# Redesigning an antibody against a Thermicanus WYL domain

The target was a WYL domain-containing protein from Thermicanus.

Target sequence: MRVLLRKALSQQRPIEVIYLDEKGLLTQRVIQVYHFDETHLFGYCFLRREPRTFRLDRILAMTETGKKRSKKIPV

Starting antibody Fv, each chain numbered sequentially: VH: QVQLVQSGAEVKKPGSSVKVSCKASGYTFTGLVIHWVRQAPGQGLEWMGWIVINTGTTQYNEKFKGRVTITADKSTSTAYMELSSLRSEDTAVYYCARFGGRTFYWGQGTTVTVSS VL: DIQMTQSPSSLSASVGDRVTITCKASQNIDDFLAWYQQKPGKAPKSLISSASTLQSGVPSRFSGSGSGTDFTLTISSLQPEDFATYFCQQLLTPATTFGQGTKVEIK

The two are predicted to dock like this:
């Protein structure tokens, strides 16, 4: 996970995740990574159309996107 | 670990502008996001905006109605906050802070005094 | 915007007292909450991250609990150096917001 996040950050490419939200629901999200640490990820969420913080332990799957997302990330 | 050092205190007249610098030292592979927060005398903390140092991506607090401009020089890892059309109520300590994913790590603060 | 409401706004306490400060978020923020201590003329100092994780160098008399909307900072036995103002902060969204602060004063 950290290697993929570092790569995504350096390449400025979005990642695709399966995220367990605060309501206990699984959602698929595309995220442009801005920052991460050992427990949390900060980035723009295309599903919510806003930046926010994510818990890494709620990311059930993570992959690089097959397509380059827009470089004009709001916010 | 990243350390933040801010520029010195400023005394300004109403209607002028101030530009405060925040130099980050230390390497990070996790990204560098700098927030700006101010605190008027005896008041709480007020978020002004943030910047991703390496990309220049920003978000601003709408309260400032375009009076705030946040920029970065990634070659020196320095963020800048410029506040224009200064008023007496803009008298405050201005902090930069690094977002570490879970909490802020604060610069020492820069006192800006706006008086006639 | 996510509003953060602290309670109480101020309190008076004696050395050795147990102090409890609460913070309520206007919507679910999971554990994306930090607590800070601020003394006059100083930058805020981080005490607690992720609602309950004690920051390095912070005495074990400080603890945080809560998740979702209701959060608590506890000082188990107040010391002279703990008289300060305490703030909570939500970090779920990058337009971060702070509680109004709780001033802890000597009784």
């Amino acid at each position: 996970m950290r290697v993929l996040l570092r790569k995504a950050l350096s390449q400025q490419r979005p990642i695709e995740v399966i995220y367990l939200d605060e309501k206990g629901l699984l959602t698929q999200r595309v995220i442009q990574v801005y920052h991460f640490d050992e427990t949390h990820l900060f980035g723009y969420c295309f599903l919510r159309r806003e930046p926010r913080t994510f818990r890494l332990d709620r990311i059930l799957a993570m992959t690089e996107t097959g397509k380059k997302r827009s470089k004009k990330i709001p916010v | 670990q990243v350390q933040l050092v801010q520029s010195g205190a400023e005394v300004k007249k109403p209607g002028s502008s101030v530009k405060v610098s925040c130099k980050a030292s230390g390497y990070t592979f996790t990204g560098l996001v700098i927030h700006w927060v101010r605190q008027a005398p005896g008041q709480g903390l007020e978020w002004m905006g943030w910047i991703v140092i390496n990309t220049g991506t920003t978000q601003y607090n709408e309260k400032f109605k375009g009076r705030v401009t946040i920029t970065a020089d990634k070659s020196t890892s320095t963020a800048y906050m410029e506040l224009s059309s200064l008023r007496s109520e803009d008298t405050a300590v201005y902090y930069c802070a690094r977002f570490g994913g879970r909490t802020f790590y604060w610069g020492q603060g820069t006192t800006v005094t706006v008086s006639s | 915007d996510i509003q953060m409401t602290q309670s109480p706004s101020s309190l008076s306490a004696s050395v050795g007292d147990r102090v409890t400060i609460t913070c309520k978020a206007s919507q679910n923020i999971d554990d994306f909450l930090a607590w800070y201590q601020q003394k006059p003329g100083k930058a805020p100092k981080s005490l607690i991250s992720s609602a309950s994780t004690l920051q390095s160098g912070v005495p074990s008399r400080f603890s945080g609990s809560g998740s979702g909307t209701d959060f608590t900072l506890t000082i188990s036995s107040l010391q002279p150096e703990d008289f300060a103002t305490y703030f909570c902060q939500q970090l779920l969204t990058p337009a971060t917001t702070f509680g109004q602060g709780t001033k802890v004063e000597i009784k």

Every structure and outcome you will meet here was predicted by computer, and none was measured in an experiment.

## Heavy-chain R102L

We began in CDR-H3, where heavy-chain R102 rested against the target's H40. With leucine there, the design ranked worse. The antibody could no longer be placed with confidence, so no new contacts could explain why.

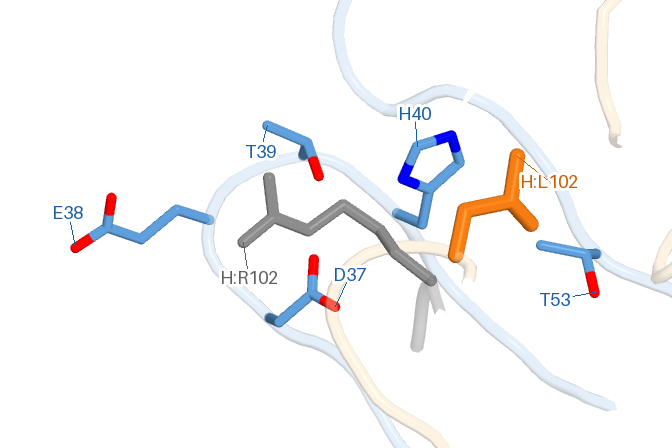
Heavy-chain R102L near target D37, T39 and H40, with the old side chain gray, the new one orange and target residues blue. These views use one predicted model apiece and draw its polar contacts as dashes; the discussion ignores those that don't recur across predictions.

## Heavy-chain G101S

Next door, heavy-chain G101 only grazed the target's H35, D37, H40 and T53. Serine was predicted to be deleterious. Again there was no reliable pose, and the starting design remained the incumbent.

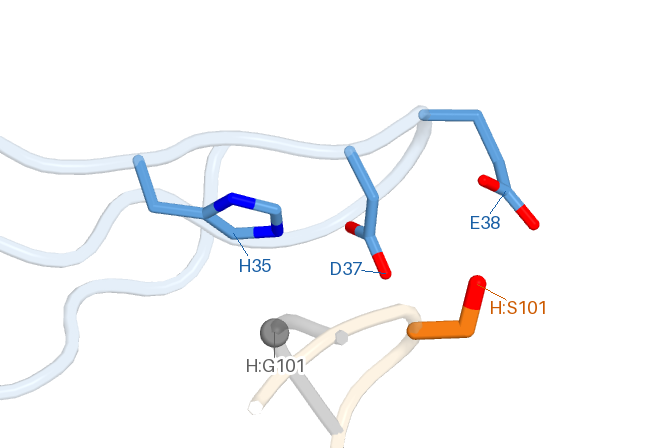
Heavy-chain G101S, laid onto the earlier design's pose, near target H35, D37 and E38.

## Heavy-chain G101S with light-chain L92E/P94G

The same serine now came with two CDR-L3 replacements. Light-chain L92 had formed a backbone-to-backbone hydrogen bond with target T53, while light-chain P94 lay against target F42 and P51. This combination came out far ahead in the prediction and became the incumbent.

The serine hydrogen-bonded to target H35 and packed against H40. The glutamate kept the backbone bond and added a salt bridge to target R52, and the glycine paired its backbone with target P51. Proline has no amide hydrogen to donate, so removing it plausibly let the loop pair more fully with the target's strand. We could not yet divide the credit.

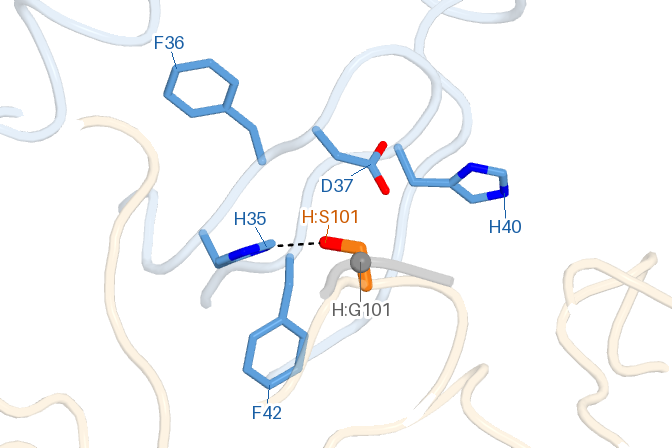
Heavy-chain G101S near target H35, D37 and H40.

## Light-chain F32L

Now consider light-chain F32 in CDR-L1, whose ring touched four target residues: H40, T53, F54 and R55. Leucine was far inferior by the score. It retained only T53, which suggested that a shorter, branched side chain could not span this patch.

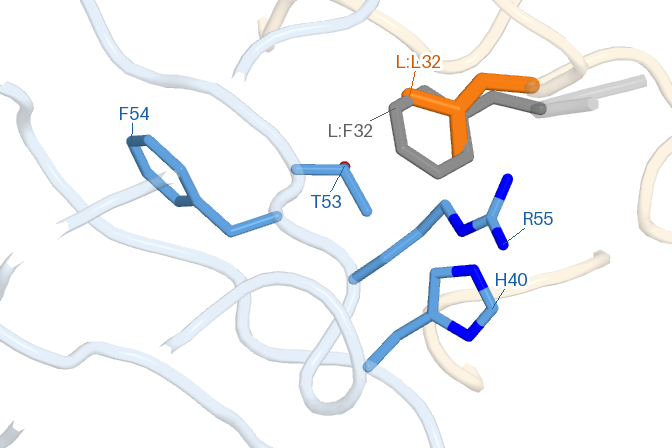
Light-chain F32L near target H40, T53, F54 and R55.

## Heavy-chain R102Q with light-chain L91R/E92S

In the incumbent, heavy-chain R102 touched target H40 and formed a salt bridge with D37. Light-chain L91 and E92 both bonded through their backbones to target T53, and the glutamate also paired with R52. Replacing all three was predicted to be very harmful. No dependable pose emerged, and no single replacement could be blamed.

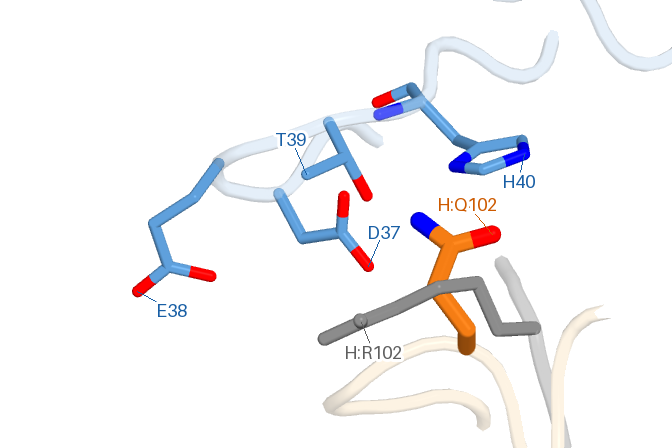
Heavy-chain R102Q, laid onto the earlier design's pose, near target D37, T39 and H40.

## Light-chain F32M

What about methionine in place of the ring that covered target H40, T53, F54 and R55? It was predicted to be neutral, and the incumbent stayed. Methionine reached all four residues, while light-chain D31 gained a hydrogen bond to target H40. Set beside leucine, this suggested that reach mattered more than aromaticity.

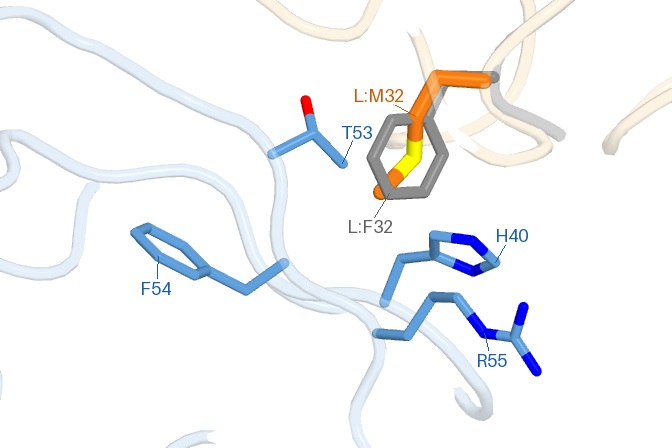
Light-chain F32M near target H40, T53, F54 and R55.

## Heavy-chain V33I with light-chain F32N

Heavy-chain V33 in CDR-H1 sat against target Y34 and F42, and this round changed it along with that same light-chain ring. The pair ranked far worse. Isoleucine added a contact with target H35, but asparagine held only T53, and heavy-chain F99 and S101 lost their hydrogen bonds to target H35. The shrunken patch echoed the leucine result, though isoleucine may have contributed too.

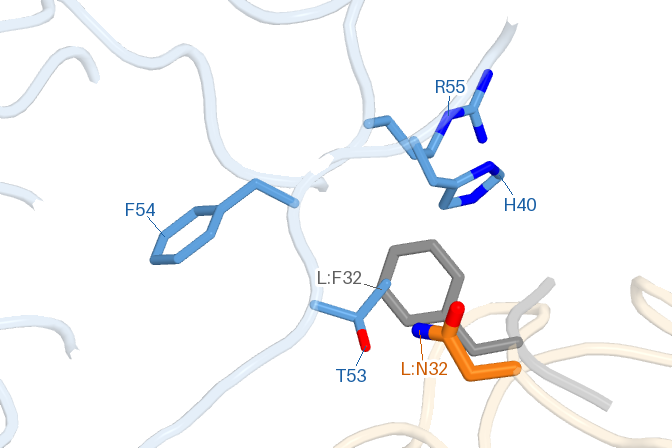
Light-chain F32N near target H40, T53, F54 and R55.

## Light-chain D30Y/G94F

Light-chain D30 formed salt bridges with target R55 and R58, and light-chain G94 made its backbone bond with target P51. With aromatics at both positions, the design fell far behind in the prediction. Its pose was uncertain, so lost charge pairing and a crowded loop were only possible explanations.

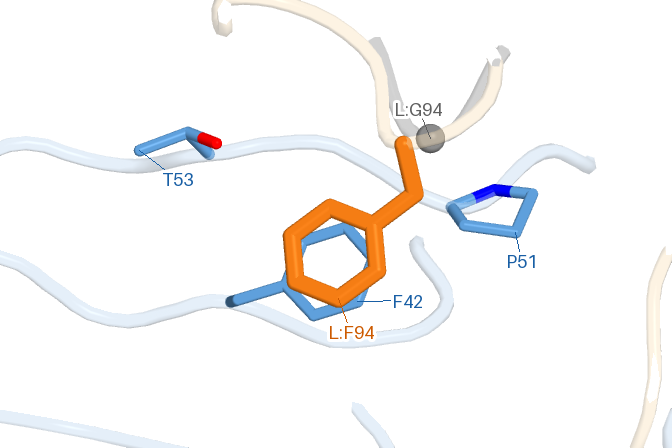
Light-chain G94F, laid onto the earlier design's pose, near target F42, P51 and T53.

## Heavy-chain F99L with light-chain D30I/G94M

Those two light-chain positions changed again, joined by heavy-chain F99, which packed against target F42 and bonded through its backbone to H35. The set was predicted to be strongly deleterious and yielded no trustworthy pose. Like the previous round, it had removed an acid facing target arginines and put bulk in place of the glycine.

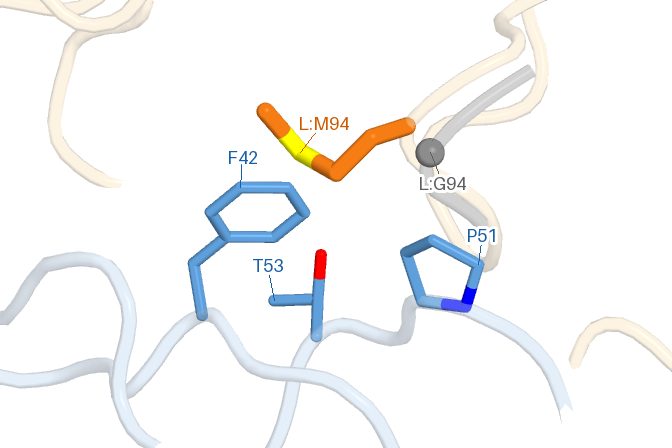
Light-chain G94M near target F42, P51 and T53.

## Heavy-chain T55R/G100E

Here were two lightly engaged heavy-chain residues: T55 in CDR-H2 touched target Q12, and G100 just brushed target H35 and D37. Their replacements ranked better, giving us a new incumbent.

The long arginine lay across target Q32 and Y34 and hydrogen-bonded to Q12 and the backbone of V75. The glutamate bonded to target H35, although it sat near the like charge of D37. Heavy-chain T30 and G31 also gained backbone bonds to target H35, while heavy-chain S101 lost its bond there. The wider network probably outweighed the repulsion, but neither replacement was tried alone.

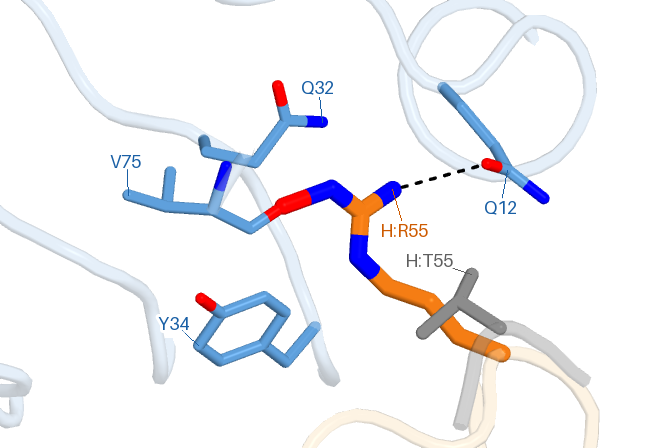
Heavy-chain T55R near target Q12, Q32, Y34 and V75.

## Heavy-chain R55T/E100G with light-chain E92L

This round reverted the arginine and glutamate that made those contacts, along with light-chain E92, the partner of target R52. The variant ranked about level with the incumbent, which we kept.

The threonine touched only target Q12, and the glycine had little contact. Leucine packed against target R52 and preserved the backbone bond to T53, so the salt bridge appeared dispensable. Notice that this variant differed from the lone G101S design only by light-chain P94G, which pointed to that glycine as a major contributor.

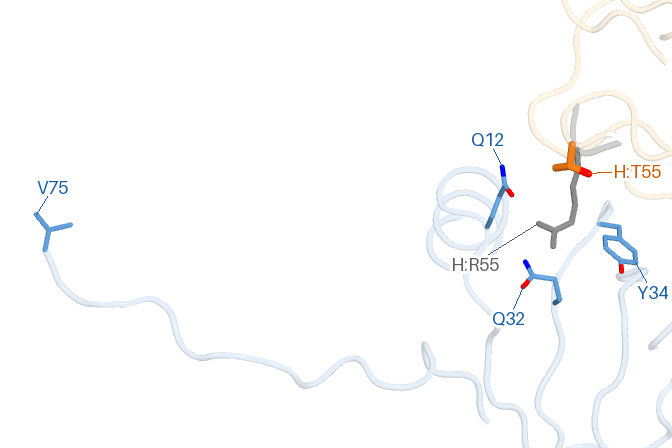
Heavy-chain R55T near target Q12, Q32, Y34 and V75.

## Heavy-chain T57F

Heavy-chain T57 leaned on target Y34. Phenylalanine there was predicted to be highly harmful. It still touched the tyrosine, but heavy-chain R55 lost its contacts with target Q32, Y34 and V75. The ring may have crowded out its neighbor while adding no new partner.

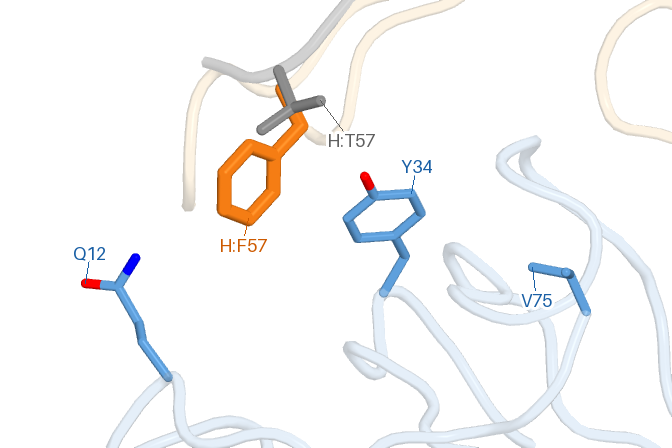
Heavy-chain T57F near target Q12, Y34 and V75.

## Heavy-chain F99R with light-chain F32W

Two phenylalanines changed together. Heavy-chain F99 had covered target H35, H40 and F42, and light-chain F32 had covered target T53, F54 and R55. By the score, the result was far inferior. No convincing pose remained, though a charge in one packed site or an oversized ring in the other could have been responsible.

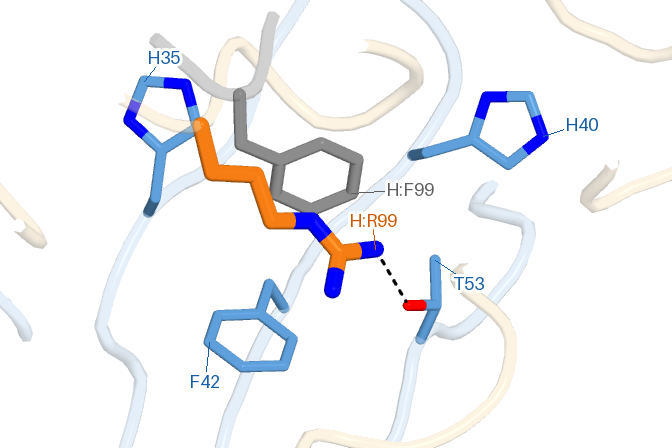
Heavy-chain F99R near target H35, H40, F42 and T53.

## Light-chain D31H/L91I

Light-chain D31 formed a salt bridge with target R55, and light-chain L91 made a backbone bond to target T53. Their replacements came out behind in the prediction. Isoleucine kept the backbone bond, while histidine hydrogen-bonded to target H40 and R55. Giving up the charge pair may have been the cost, although isoleucine's branching could also have strained its loop.

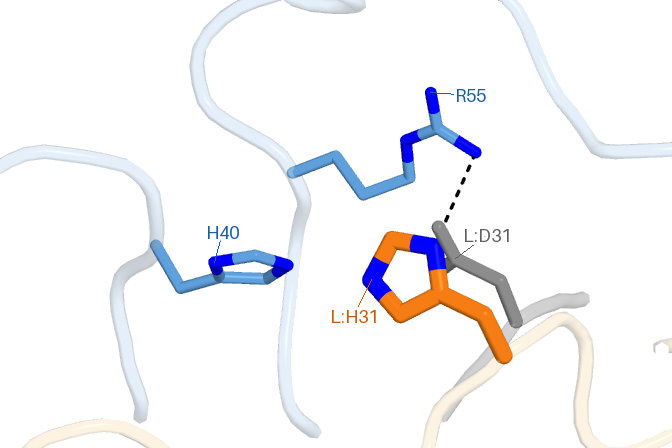
Light-chain D31H near target H40 and R55.

## Light-chain D31L/F32L/G94D

This round altered the aspartate paired with target R55, the ring over target T53, F54 and R55, and the glycine bonded to target P51. The design ranked far worse and could not be positioned reliably. F32L had already been very costly alone, so we learned little about its companions.

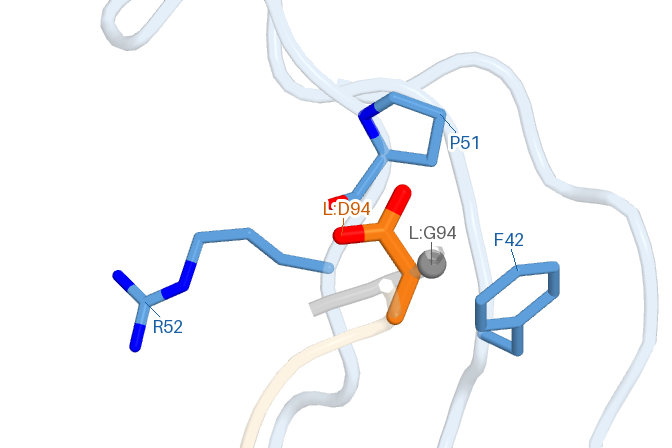
Light-chain G94D near target F42, P51 and R52.

## Heavy-chain R102G

We returned to heavy-chain R102, which still touched target H40 but now lay close to the positive charge of target R55. Glycine was predicted to be beneficial, and this design became the incumbent.

The glycine scarcely touched the target. Nearby, heavy-chain F99 traded target F42 for T53, and heavy-chain E100 packed against target D37. Relief of repulsion may have helped, but leucine had also removed the charge and ranked worse, albeit in the starting design. Glycine's small size or flexibility therefore probably mattered as well.

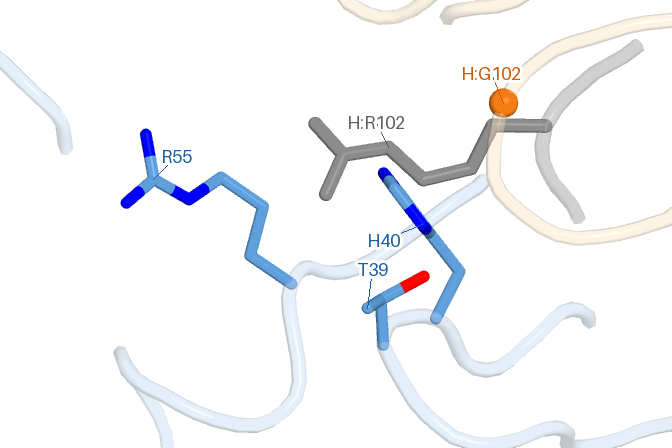
Heavy-chain R102G near target T39, H40 and R55.

## Heavy-chain T30R/W50F

Heavy-chain T30 packed against target F36 and hydrogen-bonded to its backbone, while heavy-chain W50 spanned target Y34, F42 and P51. Changing both was predicted to be harmless but no improvement, so the incumbent stood. Arginine preserved the F36 contacts and reached target D37, whereas phenylalanine lost Y34. Either both were tolerated or their effects canceled.

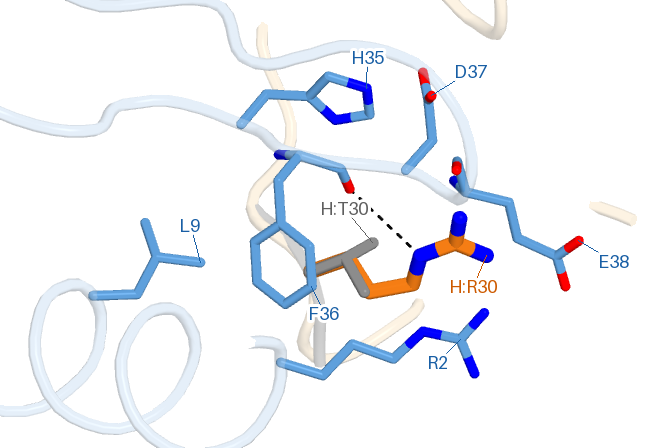
Heavy-chain T30R near target H35, F36 and D37.

## Heavy-chain V52W

Heavy-chain V52 touched only target Y34. With tryptophan, the design came out about even in the prediction and was not carried forward. The ring packed against target L9, Q12, Q32 and Y34 and bonded to the tyrosine's backbone. However, heavy-chain R55 lost its packing on Q32 and Y34, and heavy-chain T57 lost Y34. The tryptophan seemed largely to take over surface its neighbors had already covered.

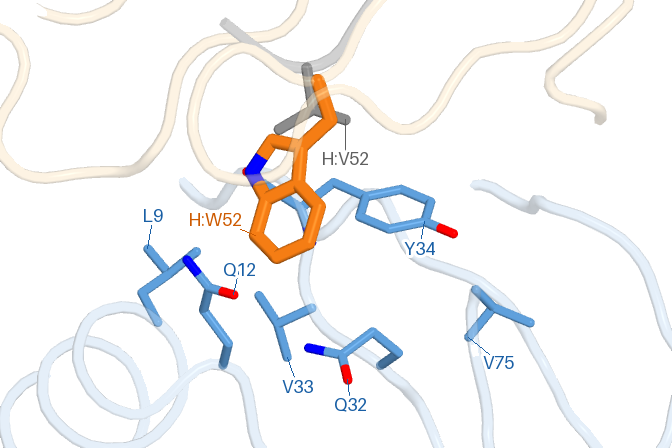
Heavy-chain V52W near target L9, Q12, Q32 and Y34.

## The resulting design and the target's preferences

The best design carried heavy-chain T55R/G100E/G101S/R102G and light-chain L92E/P94G. It was far superior to the start by the score, with a confidently predicted interface.

Final sequence: VH: QVQLVQSGAEVKKPGSSVKVSCKASGYTFTGLVIHWVRQAPGQGLEWMGWIVINRGTTQYNEKFKGRVTITADKSTSTAYMELSSLRSEDTAVYYCARFESGTFYWGQGTTVTVSS VL: DIQMTQSPSSLSASVGDRVTITCKASQNIDDFLAWYQQKPGKAPKSLISSASTLQSGVPSRFSGSGSGTDFTLTISSLQPEDFATYFCQQLETGATTFGQGTKVEIK

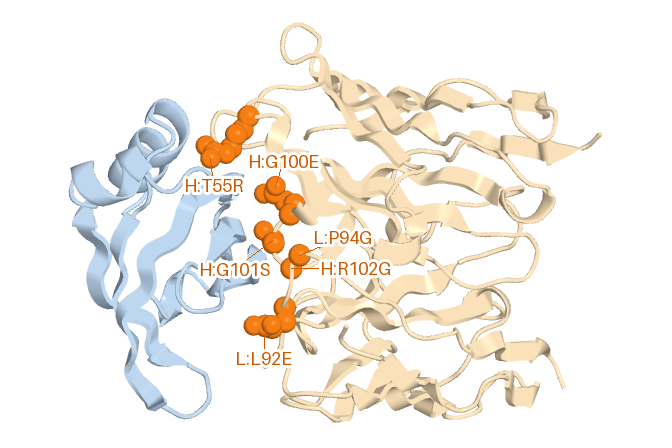
The whole final complex, with the target pale blue, the binder pale orange and side chains that differ from the start as orange spheres.

So what did this target want? The predictions favored backbone pairing with target P51 and T53 through light-chain positions 91, 92 and 94, with glycine at 94 and either glutamate or leucine at 92. They favored phenylalanine or methionine at light-chain 32, long enough to span target H40 through R55. The best design also kept acids at light-chain 30 and 31, facing target R58 and R55.

On the heavy chain, the predictions favored glycine at 102 and retained aromatics at 50 and 99 over the target's Y34, F42 and histidines. Heavy-chain 30, 31 and 99 supplied backbone bonds to target H35 and F36. Arginine at 55, glutamate at 100 and serine at 101 suited their polar surroundings, but helped only within combinations.

The predictions argued against shorter side chains at light-chain 32 and a bulky ring at heavy-chain 57. Less certainly, because those replacements came in groups, they argued against removing the CDR-L1 acids, enlarging light-chain 94 or replacing heavy-chain F99.